The target is Nuclear protein SET, from bacteria: MNHESIEIKASSHGLGVFAKKIFVKNEQILHYAGAVISSGSAQEVDEADHCLQIGPNIFLGPSGEADDYLNHSCEPNSAVIINGQNATLIALRKIIPDEEIVNDYSLTVDEAGWTMRCTCDSSKCRGTIKSFRELPKDWQAHYKAMGIVPKFILENTPPRSIP

The starting antibody Fv, numbered sequentially along each chain, is: VH: QVQLVQSGAEVRKPGASTKVSCKASGYTFTNYAMHWVRQAPGQGLEWMGIIDPLIGFITYAQKLQGRVTMTRDTSTSTVYMELSSLRSEDTAVYYCARNLSPRTIFFFRLGYWGQGTLVTVSS VL: QSVLTQPSSVSGTPGQRVTISCSGSSSIIGRYDVNWYQQLPGTAPKLLIYGDNKRPSGVPDRFSGSKSGTSASLAISGLQSEDEADYYCAANGDKPNTLVFGGGTKLTVL

Folding the sequences together gives this model.
């Protein structure tokens, strides 16, 4: 649970993952350790927040490790990189000791109508966050230009859902 | 199915301690935080604190700081709440309640509740 | 110090729409989601609304939540006798990892 490079401690929003060392841009921070789950097991509306989507019908469940404590920010300093069924967290910029490690949850959600309230306190906070396809166009373009949008979102263009 | 089964009713004298248990089943115990909430007769709900059973992190309500102790036993999927130096105003039904979602600790949504444990403090 | 304020009681007749208010500070209701709990007589509380306006599975759609600024509201349409209960709003407190409940509202169905 405690690592030499990260720790779990109190944040303003509960618990969070914090750096114990300097991470440089593109440095790997952690691997997501959850079990692979096929579609249908992570589709409960009121429990959708507990799985990481890694493919169209593939999720990682809770791991019991530090990745379970990663919080959202609309101004992230890290991003999830998905390769096959493996998910790793990388630094998007220099992260200094005691800085909270945060990612933008919208980058890995491909579910129509999904929303979550955000209290990240960034000046760029979206207030209510949504799946990637439902983000404002400028946010989508920004993340695509950074090369951090998962392939399964870029390559999978299903018909629009009617809620 | 998620179940939270609490220990039975207790009668205690002022100055004593009480320890209430809450045994969880039907889910992975360490993935979800557990809250304790009490309700004095004819009164509203009072939040007492939260424990993260995975890492053992705890926050107590400020009013109860110093008198309340929360612990867990992961081998039995059980959380405990102990309240010391009991007073008559501690007479209440004590509930455990599980957070609705894992990983979203900042969303304190009490989705599943135990049946409640009446603790009566009388001389 | 944060306080969630609810009316102590409200009443209505079957079929009516009633509302229950919950007010607090901008640092609490303005910042965090408001959740609502129903407590039927002699029972444990039940989560009724979460995330300001979302219903858990099994909660009828005649229950709805809303929030504007520092005030949240629970609305019950098509009031039924079994809706007679105590209702609590709740949100994160102003200190990390804390929760606060409103004082509760007793709903009487005439």
């Amino acid at each position: 649970m405690n690592h030499e490079s990260i720790e779990i401690k109190a944040s303003s929003h509960g618990l969070g993952v914090f750096a114990k060392k300097i991470f440089v841009k593109n440095e790997q921070i952690l691997h997501y350790a959850g079990a692979v789950i096929s579609s249908g097991s992570a589709q409960e509306v009121d429990e959708a927040d507990h799985c990481l989507q890694i493919g169209p019908n593939i999720f990682l469940g809770p791991s019991g490790e530090a990745d379970d404590y990663l919080n959202h920010s609309c101004e992230p300093n890290s991003a999830v990189i998905i390769n096959g069924q493996n998910a790793t967290l990388i630094a998007l910029r220099k992260i200094i000791p005691d800085e909270e490690i945060v990612n933008d949850y919208s980058l890995t959600v491909d579910e129509a109508g999904w929303t979550m309230r955000c209290t990240c306190d960034s000046s760029k906070c979206r207030g209510t966050i949504k799946s990637f396809r439902e983000l404002p166009k400028d946010w989508q373009a920004h993340y695509k230009a950074m090369g951090i949008v998962p392939k399964f979102i870029l390559e999978n263009t299903p018909p629009r859902s009617i809620p | 199915q998620v179940q939270l089964v609490q220990s039975g009713a207790e009668v205690r004298k002022p100055g004593a301690s009480t320890k209430v248990s809450c045994k969880a089943s039907g889910y992975t115990f360490t993935n979800y935080a557990m809250h304790w909430v009490r309700q004095a007769p004819g009164q509203g709900l009072e939040w007492m604190g939260i424990i993260d059973p995975l890492i053992g992190f705890i926050t107590y309500a400020q009013k109860l700081q110093g008198r309340v102790t929360m612990t867990r036993d992961t081998s039995t999927s059980t959380v405990y709440m102990e309240l010391s130096s009991l007073r008559s105003e501690d007479t209440a039904v004590y509930y455990c309640a599980r957070n609705l979602s894992p990983r979203t600790i900042f969303f304190f949504r009490l989705g599943y509740w135990g049946q409640g444990t009446l603790v009566t403090v009388s001389s | 110090q944060s306080v969630l304020t609810q009316p102590s009681s409200v009443s209505g007749t079957p079929g009516q729409r009633v509302t229950i208010s919950c007010s607090g500070s901008s640092s609490i209701i303005g910042r965090y989601d408001v959740n609502w709990y129903q407590q039927l007589p002699g029972t444990a509380p039940k989560l009724l609304i979460y995330g300001d306006n979302k219903r858990p599975s099994g909660v009828p759609d005649r229950f709805s939540g809303s929030k504007s600024g520092t005030s949240a509201s629970l609305a019950i349409s098509g009031l039924q006798s079994e809706d007679e209960a105590d209702y609590y709003c709740a949100a994160n407190g102003d200190k990390p990892n804390t929760l606060v409940f409103g004082g509760g509202t007793k709903l009487t169905v005439l």

All structures and binding outcomes described here come from computation rather than experiment.

The first step swaps VL arginine 31 to glutamate. In CDR-L1, the arginine hydrogen-bonds to the target's His13, rests against Thr119 and forms a salt bridge with Asp121. Under this variant, interaction with the target is predicted to be strongly disfavoured, and the starting design remains the incumbent, the best so far. No reliable bound structure emerges, but turning the attraction to Asp121 into repulsion is a likely cause.

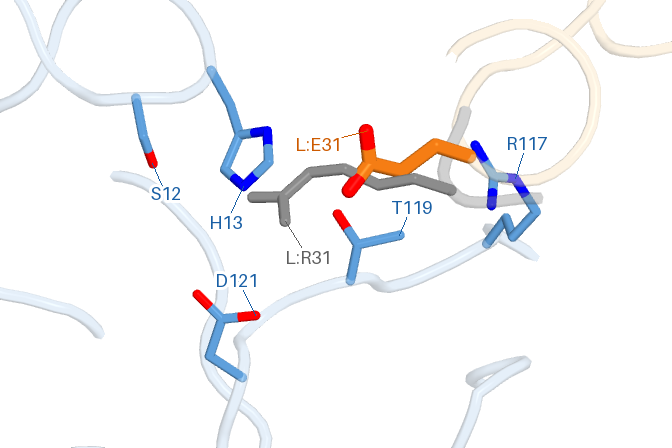
VL arginine 31 to glutamate, with the old side chain gray, the new one orange, and target residues including His13, Thr119 and Asp121 blue. Here and below, any dashes link polar atoms that lie close in one sampled model; the discussion ignores those that don't recur across predictions.

The next swap, VH leucine 100 to valine, alters a CDR-H3 residue that only grazes target Glu47. Swapping in valine is expected to make a stronger binder, which becomes the incumbent. Valine itself only brushes target Glu44, so the contacts do not explain the gain.

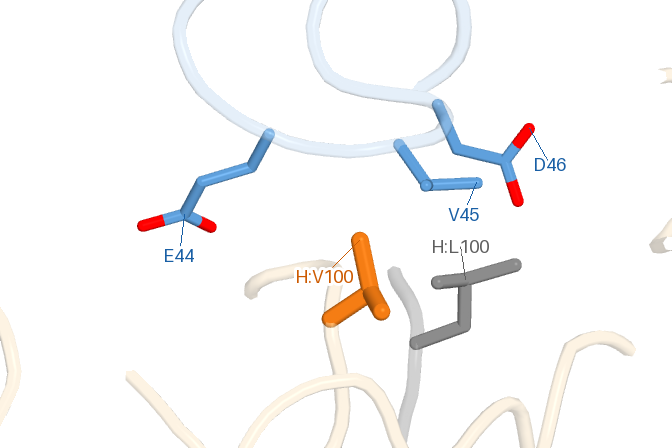
VH leucine 100 to valine, beside target Glu44, Val45 and Asp46.

In CDR-H1, VH asparagine 31 to phenylalanine replaces a side chain in faint contact with target Pro62 and Gly64. The variant outperforms the incumbent in the prediction and is carried forward. The ring lies against target Pro62, Ser63 and Gly64, probably covering loop surface that the smaller asparagine leaves exposed.

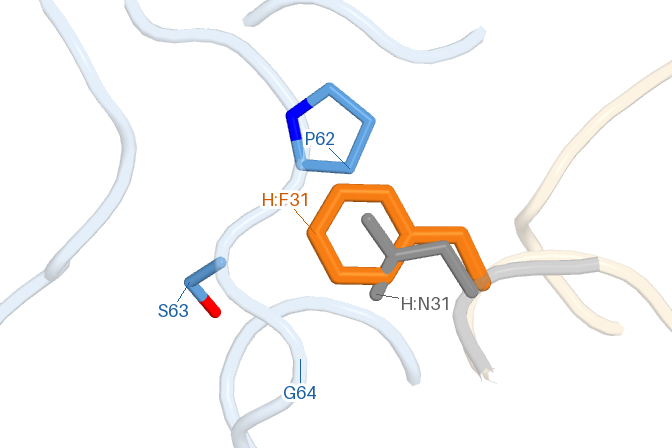
VH asparagine 31 to phenylalanine, with target Pro62, Ser63 and Gly64.

VH phenylalanine 106 to alanine removes a CDR-H3 ring that sits against target Met116. Modelled interaction is essentially unaffected, and phenylalanine stays. Alanine makes a backbone-to-backbone hydrogen bond with target His13. Nearby, VH Arg103 gains hydrogen bonds to the target's Tyr105 and Leu70 backbone, and VH Ile105 also meets that tyrosine. These adjustments may offset the missing ring.

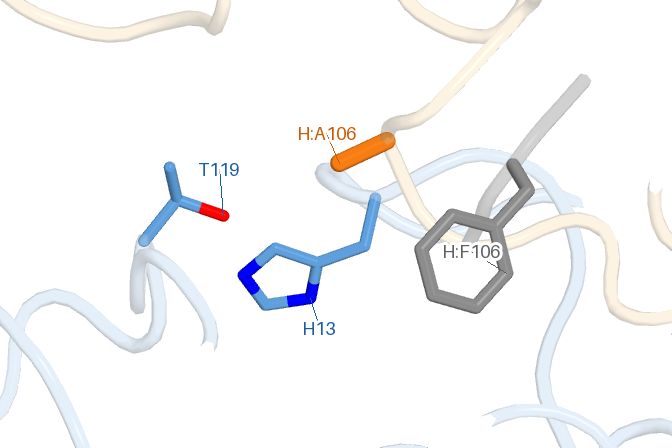
VH phenylalanine 106 to alanine, with the old binder laid onto the new pose near target His13 and Thr119.

The following step is VH aspartate 52 to tryptophan, in CDR-H2. The aspartate contacts target Leu15 and Tyr69 and hydrogen-bonds to the latter. The swap leaves an about equally good predicted binder and is not kept. Tryptophan lies on target Gly14 and Leu15, neighbouring contacts shift, and the VH Thr30 backbone takes over hydrogen bonding to Tyr69, which plausibly compensates.

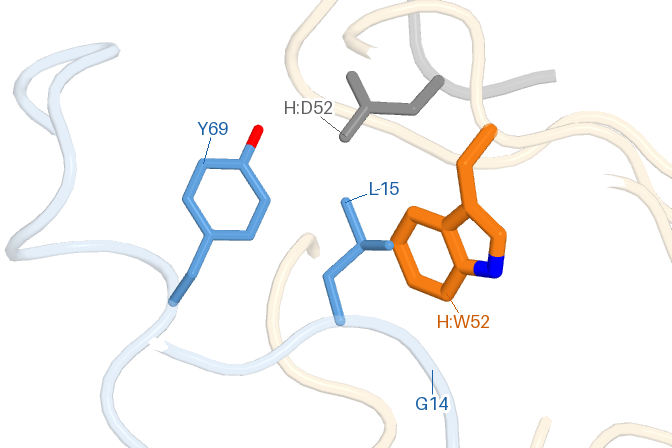
VH aspartate 52 to tryptophan, among target Gly14, Leu15 and Tyr69.

VL tyrosine 50 to serine shortens a framework residue that leans on target Val45. In computed binding the variant roughly matches the incumbent, which is retained. Serine has no persistent partner, while VH Ile105 gains contact with target Gly14. The Val45 contact therefore seems minor or easily offset.

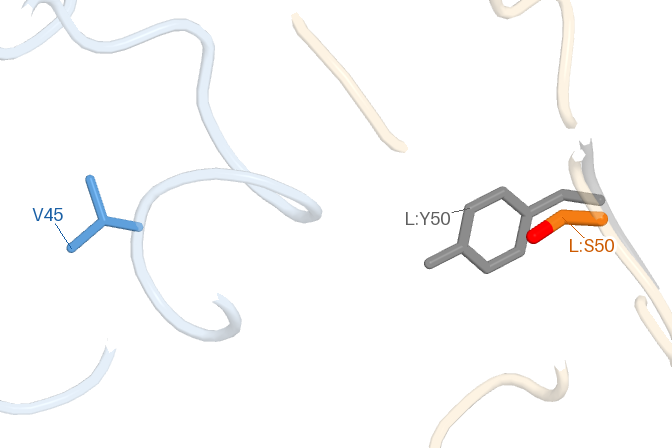
VL tyrosine 50 to serine, near target Val45.

VH phenylalanine 57 to tyrosine adds a hydroxyl to a CDR-H2 ring resting on target Ala10 and Leu15. Under this variant, predicted interaction is little changed, and the incumbent stands. Tyrosine keeps both contacts, reaches target Lys9 and hydrogen-bonds to the Ala10 backbone. VL Lys54, however, loses its bond to the target's Thr115 backbone, perhaps cancelling the benefit.

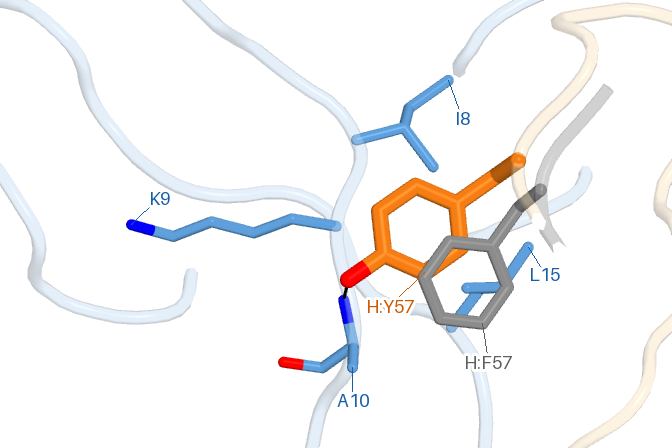
VH phenylalanine 57 to tyrosine, with target Ile8, Lys9, Ala10 and Leu15.

At the base of CDR-H3, VH arginine 98 to tyrosine changes a residue with no lasting target contact. The resulting binder is expected to be about as good and is not adopted. Tyrosine also stays unengaged. Indirect changes appear to balance: VH Tyr32 and VL Pro96 meet target His50 and Ser12, respectively, while contacts with target Pro62 and Val45 are lost.

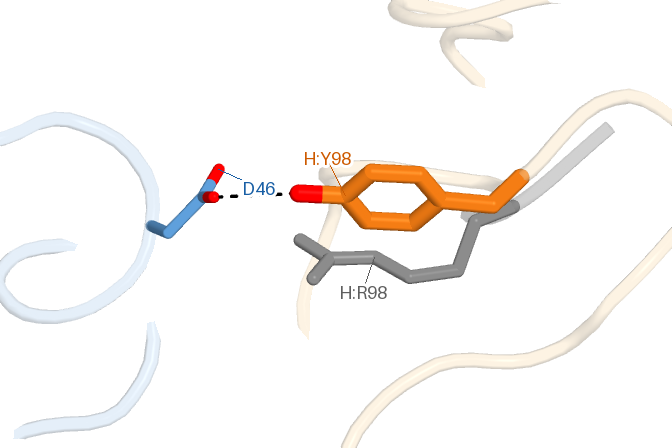
VH arginine 98 to tyrosine, shown with target Asp46.

The next step combines VH arginine 103 to asparagine with VL aspartate 33 to threonine. The arginine lies against target Asp68 and hydrogen-bonds to its backbone, while the aspartate forms a salt bridge with target Arg117. The pair falls far below the incumbent in predicted binding and is discarded. The variant cannot be placed on the target with confidence. Each swap removes a charge complementary to its surroundings, a plausible cause, but their effects cannot be separated.

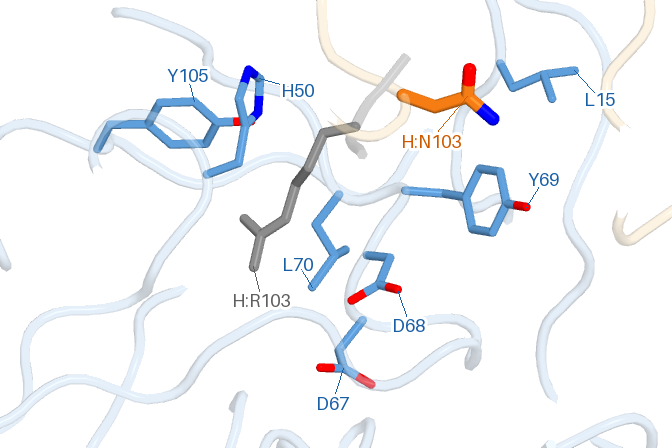
VH arginine 103 to asparagine, amid target residues including His50, Asp67, Asp68 and Tyr69.

VH isoleucine 55 to arginine changes a CDR-H2 residue nestled against target Ile8. Modelled interaction is heavily disfavoured, so isoleucine stays. With no dependable complex to inspect, one can only infer that a long, charged side chain suits this hydrophobic strand surface poorly.

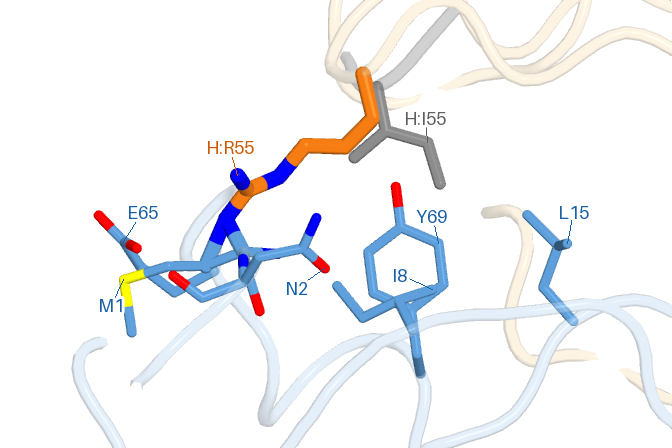
VH isoleucine 55 to arginine, near target residues including Met1, Ile8 and Leu15.

Another step pairs VH leucine 54 to asparagine with VH proline 102 to glycine. The leucine touches target Gly64 and Tyr69, and the proline touches target His50 and Pro62. Together the swaps give a stronger predicted binder, and both enter the incumbent. Asparagine hydrogen-bonds to the Gly64 backbone and Tyr69, glycine only skims His50, and VL Lys54 loses its bond to the target's Thr115 backbone. Satisfying polar groups and freeing CDR-H3 could each help, although neither swap is tested alone.

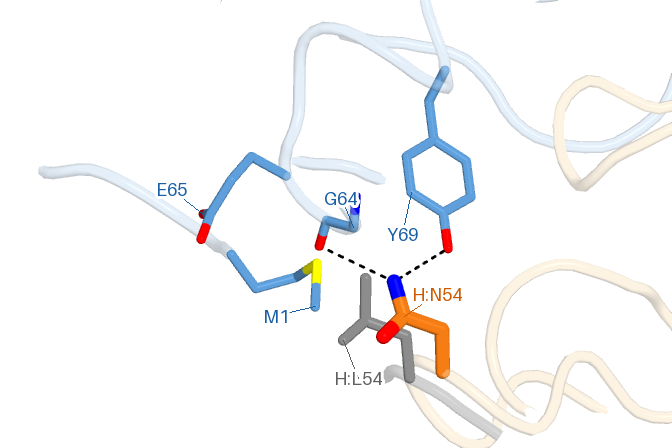
VH leucine 54 to asparagine, with target Met1, Gly64, Glu65 and Tyr69.

VH isoleucine 105 to tyrosine enlarges a CDR-H3 residue that now scarcely reaches target His13. The variant is predicted to be roughly level with the incumbent and is set aside. The new ring contacts target Leu15 and Tyr69, and the loop gains contacts with target Asp46 and His50. Why these additions bring no clear benefit is not evident.

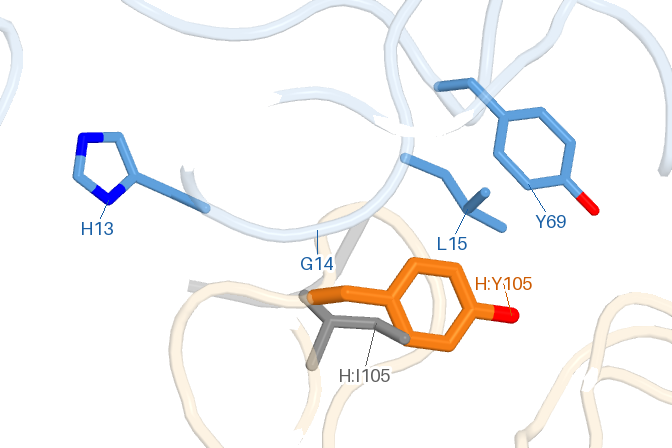
VH isoleucine 105 to tyrosine, alongside target His13, Gly14, Leu15 and Tyr69.

VH phenylalanine 31 to tryptophan revisits the ring covering target Pro62, Ser63 and Gly64. Under this variant, computed interaction is disfavoured, and phenylalanine is retained. Tryptophan holds only Pro62, and VL Asp33 no longer lies closely against target Arg117. The larger ring probably fits this loop less well.

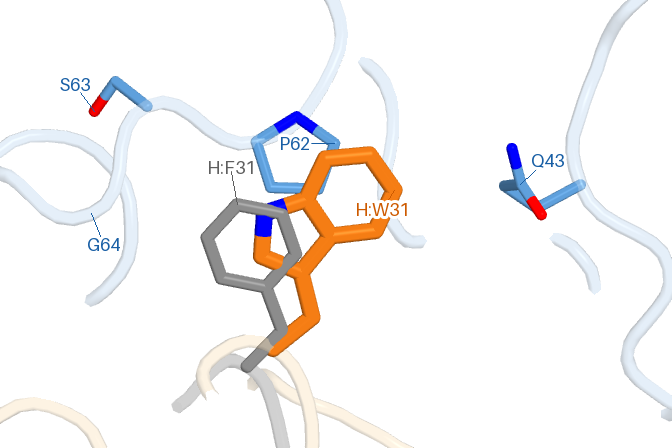
VH phenylalanine 31 to tryptophan, with target Gln43, Pro62, Ser63 and Gly64.

VH phenylalanine 106 to leucine replaces a ring that, in the current incumbent, rests on target His13. Swapping in leucine leaves a comparable predicted binder, and the incumbent is unchanged. Leucine preserves that contact, while VH Tyr32 and the VH Gly102 backbone engage target His50. Together with the alanine result, this suggests that the position does not require an aromatic ring.

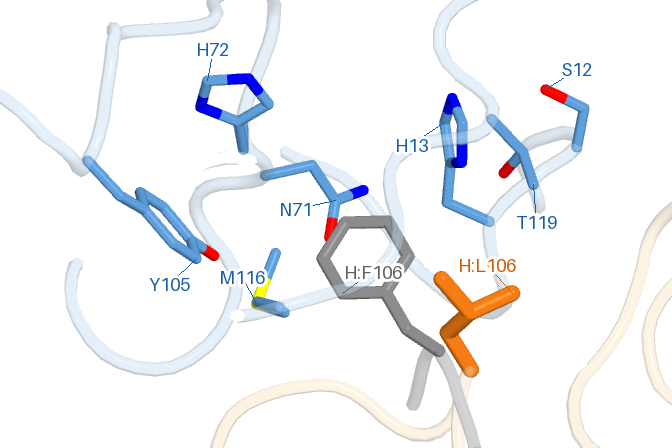
VH phenylalanine 106 to leucine, among target residues including His13, Met116 and Thr119.

VH serine 101 to glycine removes a CDR-H3 side chain in marginal contact with target Asp49. The variant outperforms the incumbent in modelled binding and replaces it. Glycine only grazes target Asp46 and His50, but the VH Phe31 backbone now hydrogen-bonds to His50, VH Tyr32 settles against that histidine, and VH Val100 meets Asp46. Some contacts with target Asp68, Arg117 and Gly14 are lost. A smaller, more flexible residue may let its neighbours seat better.

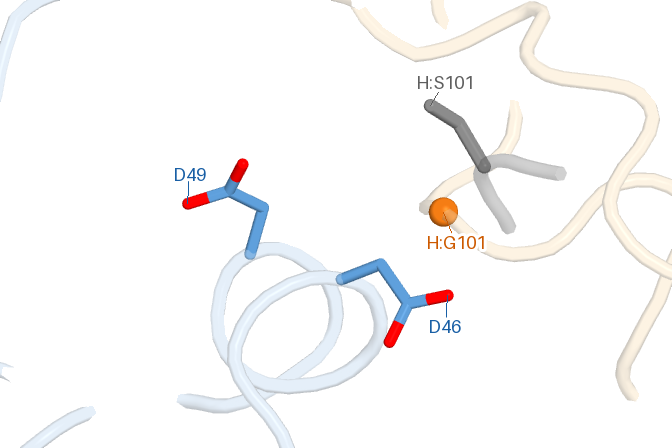
VH serine 101 to glycine, near target Asp46 and Asp49.

This design is the best overall and is predicted to bind far better than the start. It carries Phe31, Asn54, Val100, Gly101 and Gly102, all in VH: VH: QVQLVQSGAEVRKPGASTKVSCKASGYTFTFYAMHWVRQAPGQGLEWMGIIDPNIGFITYAQKLQGRVTMTRDTSTSTVYMELSSLRSEDTAVYYCARNVGGRTIFFFRLGYWGQGTLVTVSS VL: QSVLTQPSSVSGTPGQRVTISCSGSSSIIGRYDVNWYQQLPGTAPKLLIYGDNKRPSGVPDRFSGSKSGTSASLAISGLQSEDEADYYCAANGDKPNTLVFGGGTKLTVL

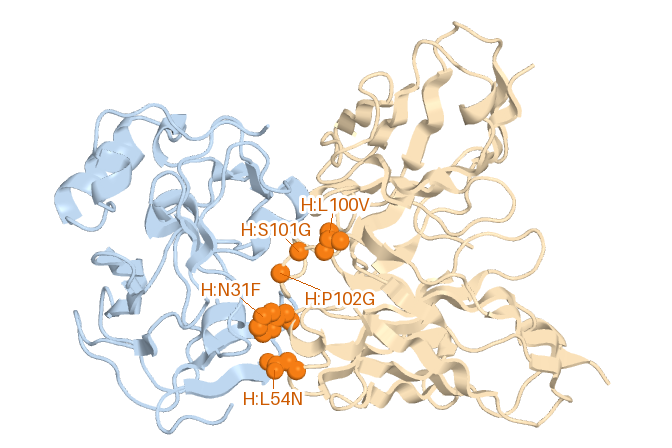
The whole final complex, with the target pale blue, the binder pale orange and the side chains that differ from the start as orange spheres.

The predictions favour a binder that matches the target's separate charged patches. VH Arg103, VH Arg109 and VL Arg31 pair with target Asp68, Asp49 and Asp121, respectively, while VL Asp33 and Asp52 pair with target Arg117. The hydrophobic surface around target Ala10 and Leu15 suits VH Ile55 and an aromatic residue at VH 57. Beside it, target Gly64 and Tyr69 accept hydrogen-bonding partners such as VH Asn54. At VH 31, phenylalanine suits the target's Pro62 to Gly64 loop better than asparagine or tryptophan, and small residues are favoured at VH 100 to 102, facing target Asp46 and His50.

VH 52, 98, 105 and 106 and VL 50 tolerate the swaps tried, and extra contacts alone do not ensure a gain. The predictions argue most strongly against reversing the charge at VL 31, removing the charges at VH 103 and VL 33 together, or placing arginine at the hydrophobic VH 55.